# Remodelling an antibody Fv against a HEPN domain protein

The target was a HEPN domain-containing protein from Chitinophagaceae. Its site was largely helical, with acidic and hydrophobic side chains sitting close together. All structures and binding effects described here were computed, not measured.

Target sequence: MKDDERNYVEQWLEKAANDLLAARLILDHQPIILDISCFHCQQAVEKYLKTFLIFHKKDFPKTHNIDLLLKNCSTINDRFKEVDVKNLEDFAVRGRYPHDFLLPSVEEAEEFYQITLEIKELVIMEIKGRS

Starting Fv: VH: QVQLQESGPGLVKPSETLSLTCSISGVSLSRSRLSWIRQSPGKGLEWIGYIFGKRITAYNPSLKSRLTISVDTSKNQFSLKITSVTAADTAVYYCASTNDEDPDYFEYWGQGTPVTVSS VL: EIVLTQSPATLSVSPGGRASLSCRASQSIENDLSWYQQKPGQAPRLVIYGASNRATDISPRFSGSRSGTDFNLTISRMQSGDFAVYFCQQSFQIPVTFGQGTKLEIK

Co-folded model of the target and the binder:
Amino acid sequence: MKDDERNYVEQWLEKAANDLLAARLILDHQPIILDISCFHCQQAVEKYLKTFLIFHKKDFPKTHNIDLLLKNCSTINDRFKEVDVKNLEDFAVRGRYPHDFLLPSVEEAEEFYQITLEIKELVIMEIKGRS
Amino acid sequence: QVQLQESGPGLVKPSETLSLTCSISGVSLSRSRLSWIRQSPGKGLEWIGYIFGKRITAYNPSLKSRLTISVDTSKNQFSLKITSVTAADTAVYYCASTNDEDPDYFEYWGQGTPVTVSS
Amino acid sequence: EIVLTQSPATLSVSPGGRASLSCRASQSIENDLSWYQQKPGQAPRLVIYGASNRATDISPRFSGSRSGTDFNLTISRMQSGDFAVYFCQQSFQIPVTFGQGTKLEIK
């Protein structure tokens, strides 16, 4: 991988890590806005999956749909089928309408955070040649 | 303080399953890489594998077909199973971890538990 | 598989002296190299990570360095507790691998 391509991948990883940090901070300190924590989990998963596709020089749809991104990633490495993202898609930008969902419990938000960490792990394993 | 402690039988018969447990405190089981490493006089230190979160595993290819690493978050434990053991599996077994999400190293170690494979 | 070759196998140093231990990687591993100290009957103890960063509570007498695929651990002003076996380790690729060890003994 050339240096400018590696830098681009690293920039995407940094953006994903910022969302992951935001999700963690809200879980630790502001448990009354856990829907926003889960939004950041969704954003982090989206960015990690896009990073995986960029690393493999694959096109992806311009989308917030992590189920579609997961399907695309699974065609390259079927270990992505091992992680069930459940209803994390519901926390995409459009899913923030007030009448569309209940506020997640701490347990649910922690589970989405865990799912996000597992997606990150799979992506980092691939980028570092650990798969 | 982080503490890791291996437990399990010290003697296993050939062809049977080696089964070990590591009890952990002071580290999040769901947010750390939890690793098994073994050491023998002839082969030195050998990485066995890790589990990250509840289900993401990585195994040494030389052992992969015989390995299972799993976690039990309700007991703060993770485990190692190696099937079809031979004398080559005789070693001191360590569990290890770090507090970092992305550990390139093993910061915390258990004290080690010797396992002998013998008739 | 990435092979880590340590040299020398045994190094004799007088108390108060300086030890230099070598670890060579069979391919580039960037800075993903760690050093461990192990005394008889004990688990390994992390000394250096990321090629040059000291682990928690490790004396500044320990330092790590890298030149390409060659890594060194240097211990200055050797004390009785520093005589042990030292291992290098890489996590750049799976399988994670260790060097065969260097025994650092009293001269």

Binder residues are marked HC (heavy chain) or LC (light chain), and unmarked residues are the target's. Numbering is sequential along each chain. Each mutant was compared with its parent, the best design so far.

At the start, HC Arg33 and HC Tyr50 engaged Glu121, HC Phe52 and HC Ile56 packed around it, and HC Ser30 hydrogen-bonded to Gln114.

## HC S30A + HC R33K + HC Y50L + HC D102Y

The predicted effect on binding was strongly unfavorable. The mutant could not be placed reliably on the target. It lacked the hydroxyls of HC Ser30 and HC Tyr50, and its salt-bridge partner for Glu121 was altered, whereas HC Asp102 had made no stable contact. No single replacement could be blamed.

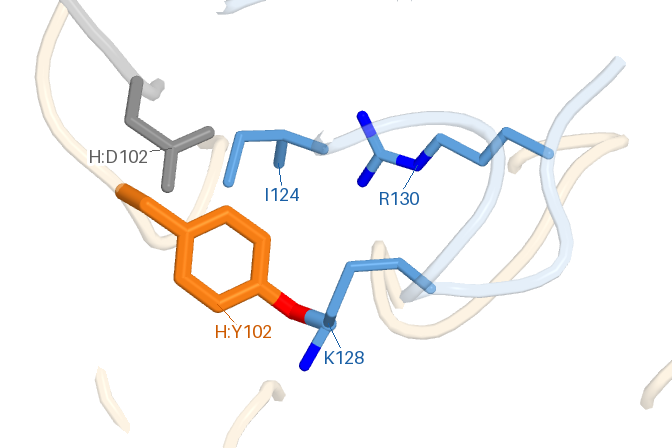
HC D102Y near target Ile124, Lys128 and Arg130, with the old side chain gray, the new one orange and target residues blue. These views use one predicted model apiece and draw its polar contacts as dashes; some don't hold up in repeat predictions, and the text doesn't count them.

## HC I56P

Predicted association was heavily disfavored relative to the parent. In CDR-H2, isoleucine had packed against Glu118, Glu121 and Leu122; with proline, no dependable binding geometry emerged. Proline restricts the backbone and lacks an amide hydrogen, so it may have distorted the loop as well as removing packing.

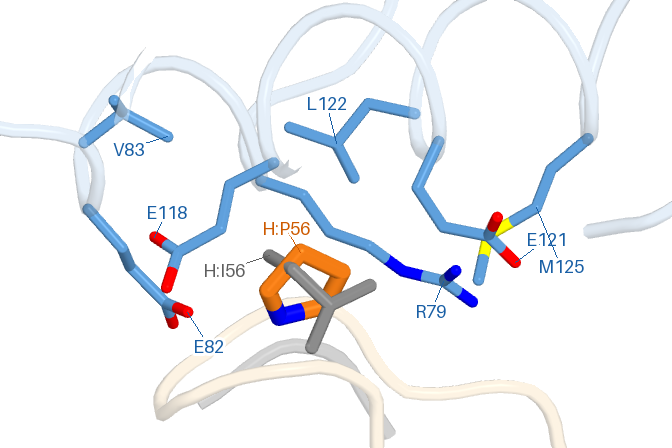
HC I56P with target Glu118, Glu121, Leu122 and Met125.

## HC E101H

This replacement likely won on binding, and the mutant became the parent. The CDR-H3 glutamate had only grazed the target. Histidine packed against Leu117 and Lys120 and hydrogen-bonded to the latter, while HC Asp102 gained a salt bridge to Lys120. A ring capable of both packing and hydrogen bonding apparently suited this partly hydrophobic patch, despite some lost CDR-H2 contacts with Glu118.

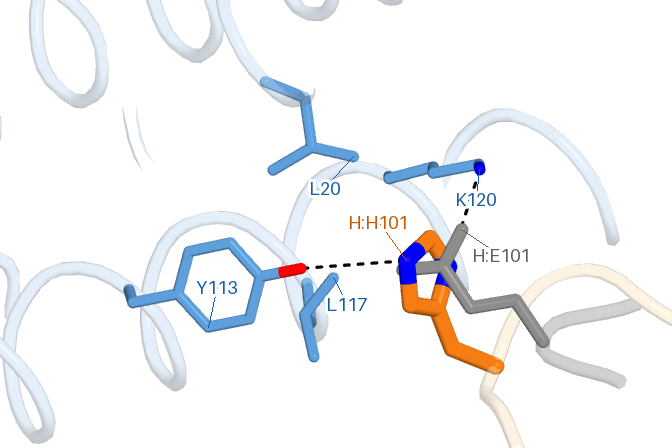
HC E101H with target Leu20, Tyr113, Leu117 and Lys120.

## HC Y50L + HC I56L + LC E30F + LC F92L

The computed verdict was severe impairment. HC Leu50 could not replace the tyrosine's hydrogen bond to Glu121, HC Leu56 lost Leu122, and HC His101 let go of Leu117 and Lys120. LC Phe30 traded a salt bridge with Arg6 for packing against Asp3 and Arg6, while LC position 92 stayed peripheral. The heavy-chain losses were plausible causes.

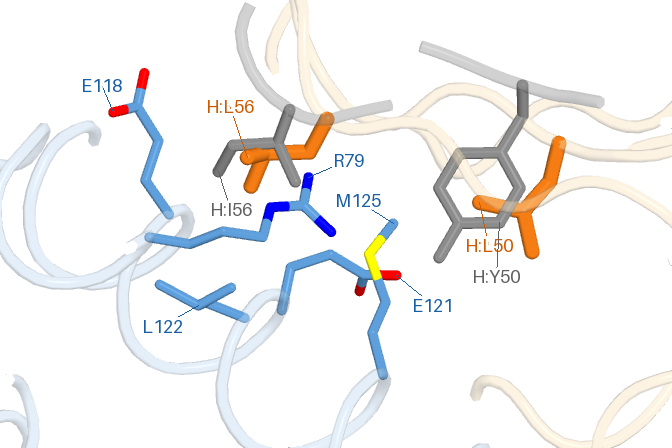
HC I56L + HC Y50L with target Glu118, Glu121, Leu122 and Met125.

## HC I56L

With this replacement alone, predicted affinity fell. Leucine kept Glu118, Glu121 and Leu122 but missed Met125, which isoleucine reached in the parent, and HC His101 lost Lys120. The two side chains are isomers, so the position seemed sensitive to shape as well as hydrophobicity.

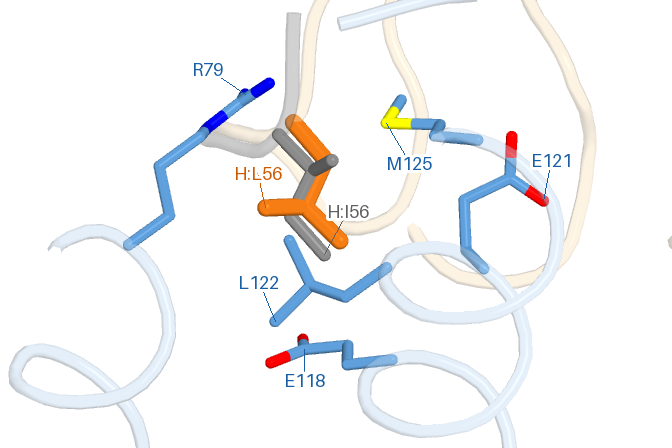
HC I56L with target Glu118, Glu121, Leu122 and Met125.

## HC L29M + HC R33K + HC H101D + LC E30R

Modelled affinity worsened sharply. HC Asp101 made none of the histidine's contacts, perhaps because a short carboxylate suited the Leu117 patch poorly. HC Lys33 kept the Glu121 salt bridge, HC position 29 still had no stable contact, and LC Arg30 only brushed Glu10, leaving the former Arg6 salt bridge unreplaced. Their contributions could not be separated.

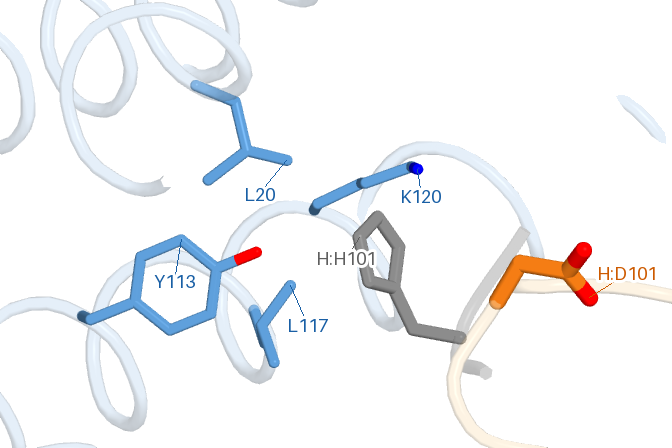
HC H101D with target Leu20, Tyr113, Leu117 and Lys120.

## HC K54R + HC A58L + LC E30R + LC I94Y

The predicted effect was favorable, and all four replacements were carried forward. HC Arg54 formed salt bridges with Glu111 and Glu118, where lysine had held nothing steadily. HC Leu58 packed against Met125, which alanine had scarcely reached. LC Tyr94, replacing a marginal isoleucine, packed against Lys128 and made a main-chain hydrogen bond with it.

LC Arg30 gave up the glutamate's salt bridge to Arg6 but this time paired with Asp3 and hydrogen-bonded to Asn7. Its contacts evidently depended on context, and the gain belonged to the combination.

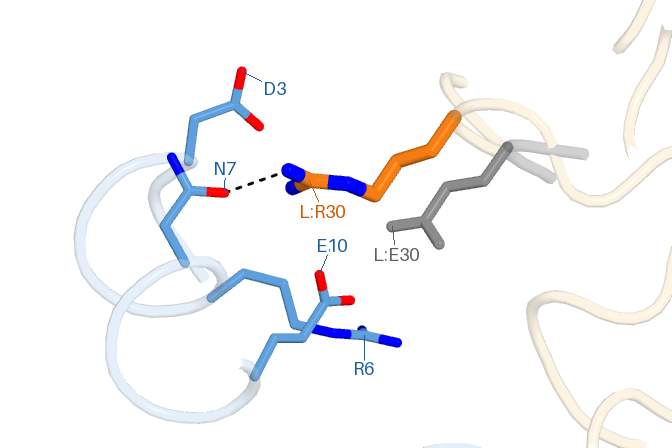
LC E30R with target Asp3, Arg6, Asn7 and Glu10.

## HC F52K

Association was predicted to be strongly disfavored. Phenylalanine had lain across Leu117, Glu118 and Glu121. Lysine gained a salt bridge to Glu121 but lost the other packing and brought positive charge near Lys120. Even among glutamates, a broad nonpolar face appeared more valuable than another ion pair.

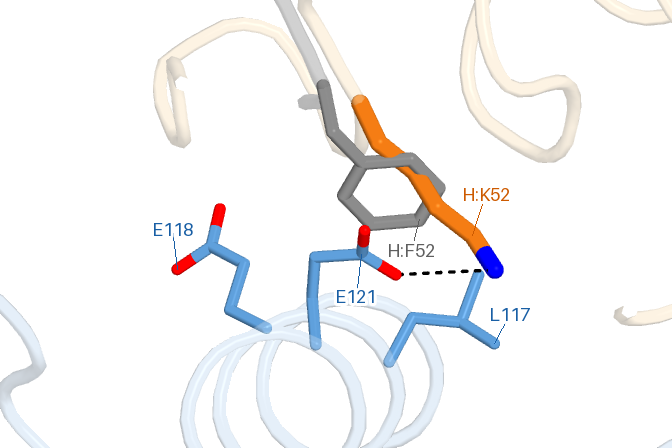
HC F52K with target Leu117, Glu118 and Glu121.

## HC E107P

This mutant likely tied on binding, and the parent was kept. Neither glutamate nor proline made a stable target contact from this CDR-H3 position, which probably explained the tolerance.

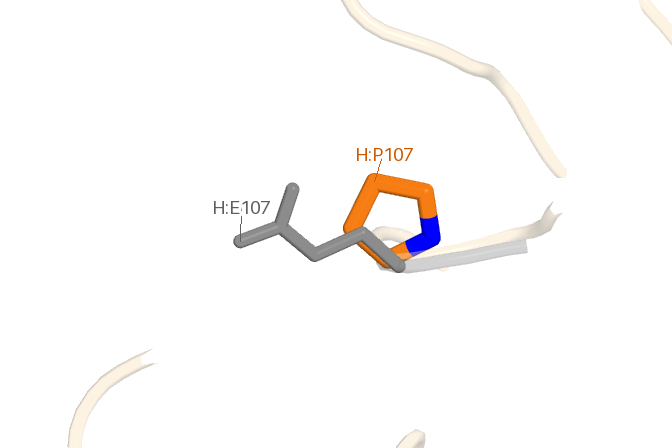
HC E107P, with no target residue close enough to be drawn.

## HC F52G + HC T57A + LC S91D + LC Y94Q

The modelled verdict was major impairment. No credible bound arrangement was found. The replacements removed the aromatic rings that had packed against Leu117 and Lys128, and altered HC Thr57 and LC Ser91, which had made backbone hydrogen bonds to Arg79 and Lys128. Lost packing was a reasonable but untested explanation.

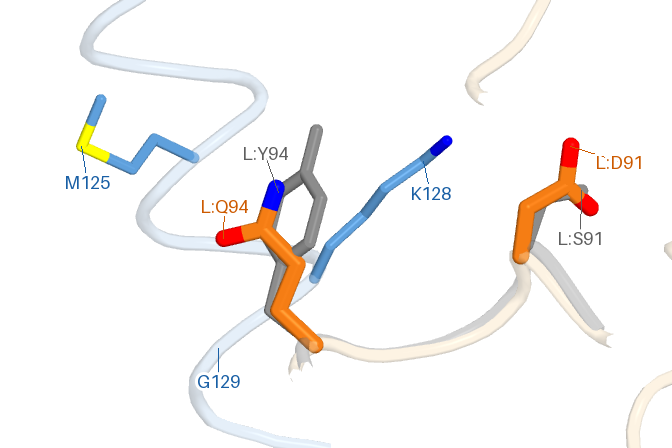
LC Y94Q + LC S91D laid onto the parent's pose, with target Met125, Lys128 and Gly129.

## HC R33M

Predicted affinity fell steeply. The CDR-H1 arginine had formed a salt bridge with Glu121, which methionine hardly contacted. Methionine is long and flexible but uncharged, so the result suggested that this glutamate needed a positive partner here.

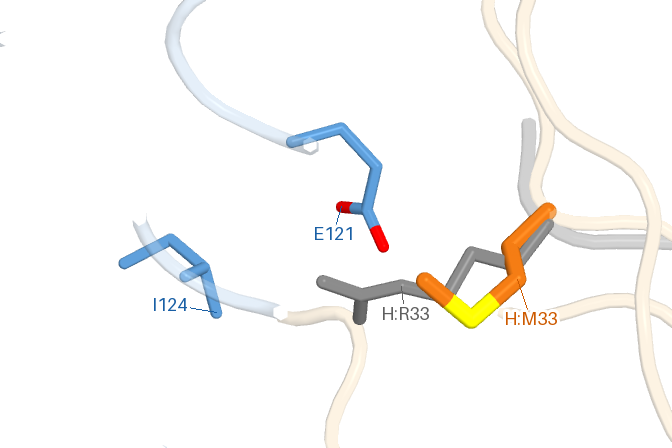
HC R33M with target Glu121 and Ile124.

## HC G53Y

Computed affinity worsened. Tyrosine packed against Gln114 and Glu118, which glycine had only skirted, but the salt bridges from HC Arg54 to Glu111 and LC Arg30 to Asp3 disappeared. The added bulk, or the loss of glycine's backbone freedom, may have shifted CDR-H2.

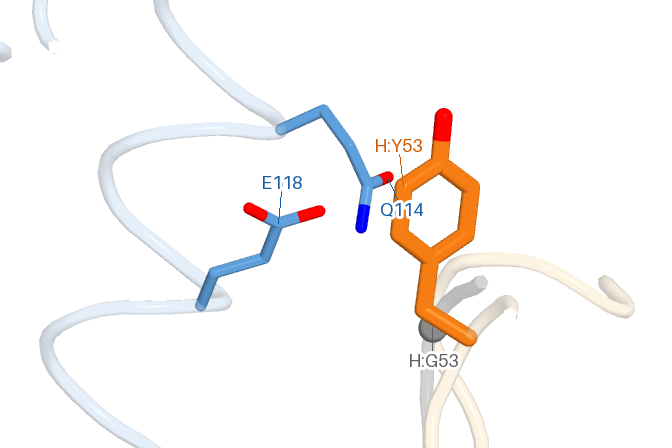
HC G53Y with target Gln114 and Glu118.

## LC Y94E

The expected effect on binding was unfavorable. The CDR-L3 glutamate formed no salt bridge with Lys128, and the tyrosine's packing and main-chain hydrogen bond were both lost. The ring had probably rested on the lysine's aliphatic stem and helped hold the backbones together.

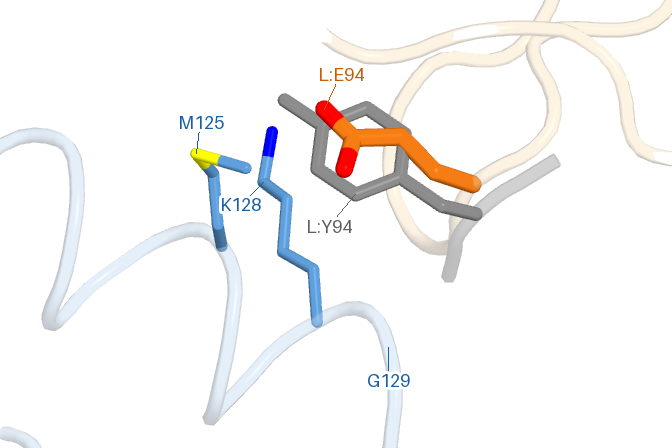
LC Y94E with target Met125, Lys128 and Gly129.

## HC N99A

Predicted association was favored over the parent, and the replacement was kept. Neither asparagine nor alanine contacted the target steadily, but nearby HC His101 gained packing against Leu20 and Leu117 and a hydrogen bond to Tyr113. The smaller side chain may have let CDR-H3 settle more closely.

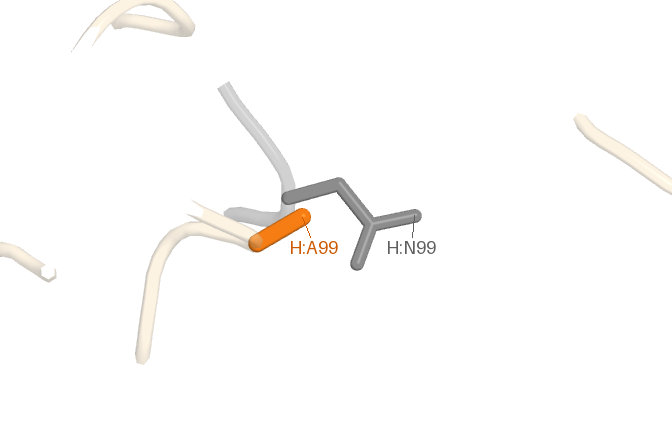
HC N99A, with no target residue close enough to be drawn.

## HC R31T + HC R33K + HC R54E + HC L58D

This mutant likely lost on binding by a wide margin. HC Thr31 gave up the arginine's salt bridge to Glu110 and its packing against Tyr113 and Leu117. HC Glu54 no longer paired with Glu111, and HC Asp58 scarcely met Met125, although HC Lys33 still bridged to Glu121. Removing packing while adding negative charge against an acidic surface probably hurt collectively.

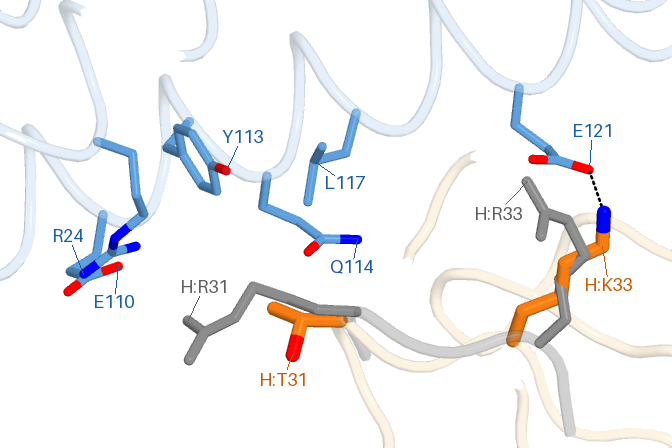
HC R31T + HC R33K with target Glu110, Tyr113, Leu117 and Glu121.

## What the target wants from a binder

The best design carried HC K54R + HC A58L + HC N99A + HC E101H + LC E30R + LC I94Y and was predicted to bind far better than the starting Fv.

Final Fv: VH: QVQLQESGPGLVKPSETLSLTCSISGVSLSRSRLSWIRQSPGKGLEWIGYIFGRRITLYNPSLKSRLTISVDTSKNQFSLKITSVTAADTAVYYCASTADHDPDYFEYWGQGTPVTVSS VL: EIVLTQSPATLSVSPGGRASLSCRASQSIRNDLSWYQQKPGQAPRLVIYGASNRATDISPRFSGSRSGTDFNLTISRMQSGDFAVYFCQQSFQYPVTFGQGTKLEIK

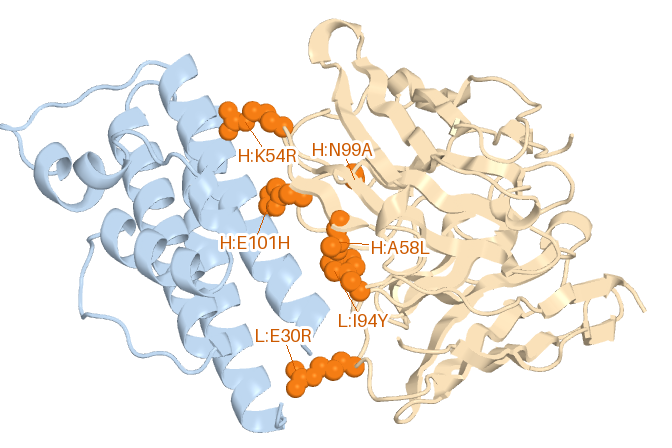
The final complex, with the target pale blue, the binder pale orange and side chains differing from the start as orange spheres.

The predictions favored surrounding Glu121 with a positive charge from HC Arg33, an aromatic face from HC Phe52 and the branched shape of HC Ile56. Beside these, they favored HC His101 for packing and hydrogen bonding around Leu117 and Lys120, supported by a small residue at HC position 99. Glycine was preferred to tyrosine at HC position 53, and tyrosine to glutamate at LC position 94, against Lys128.

Other preferences rested only on combined replacements: HC Tyr50 at Glu121, HC Leu58 on Met125, and arginines at HC 31, HC 54 and LC 30 facing acidic residues. Lysine at HC 33 could keep its salt bridge but appeared only in mutants that fared poorly.

The predictions argued against neutralizing HC Arg33, putting proline or leucine at HC 56, crowding HC 53, or exchanging a well-packed ring for a charge merely because an opposite charge lay nearby.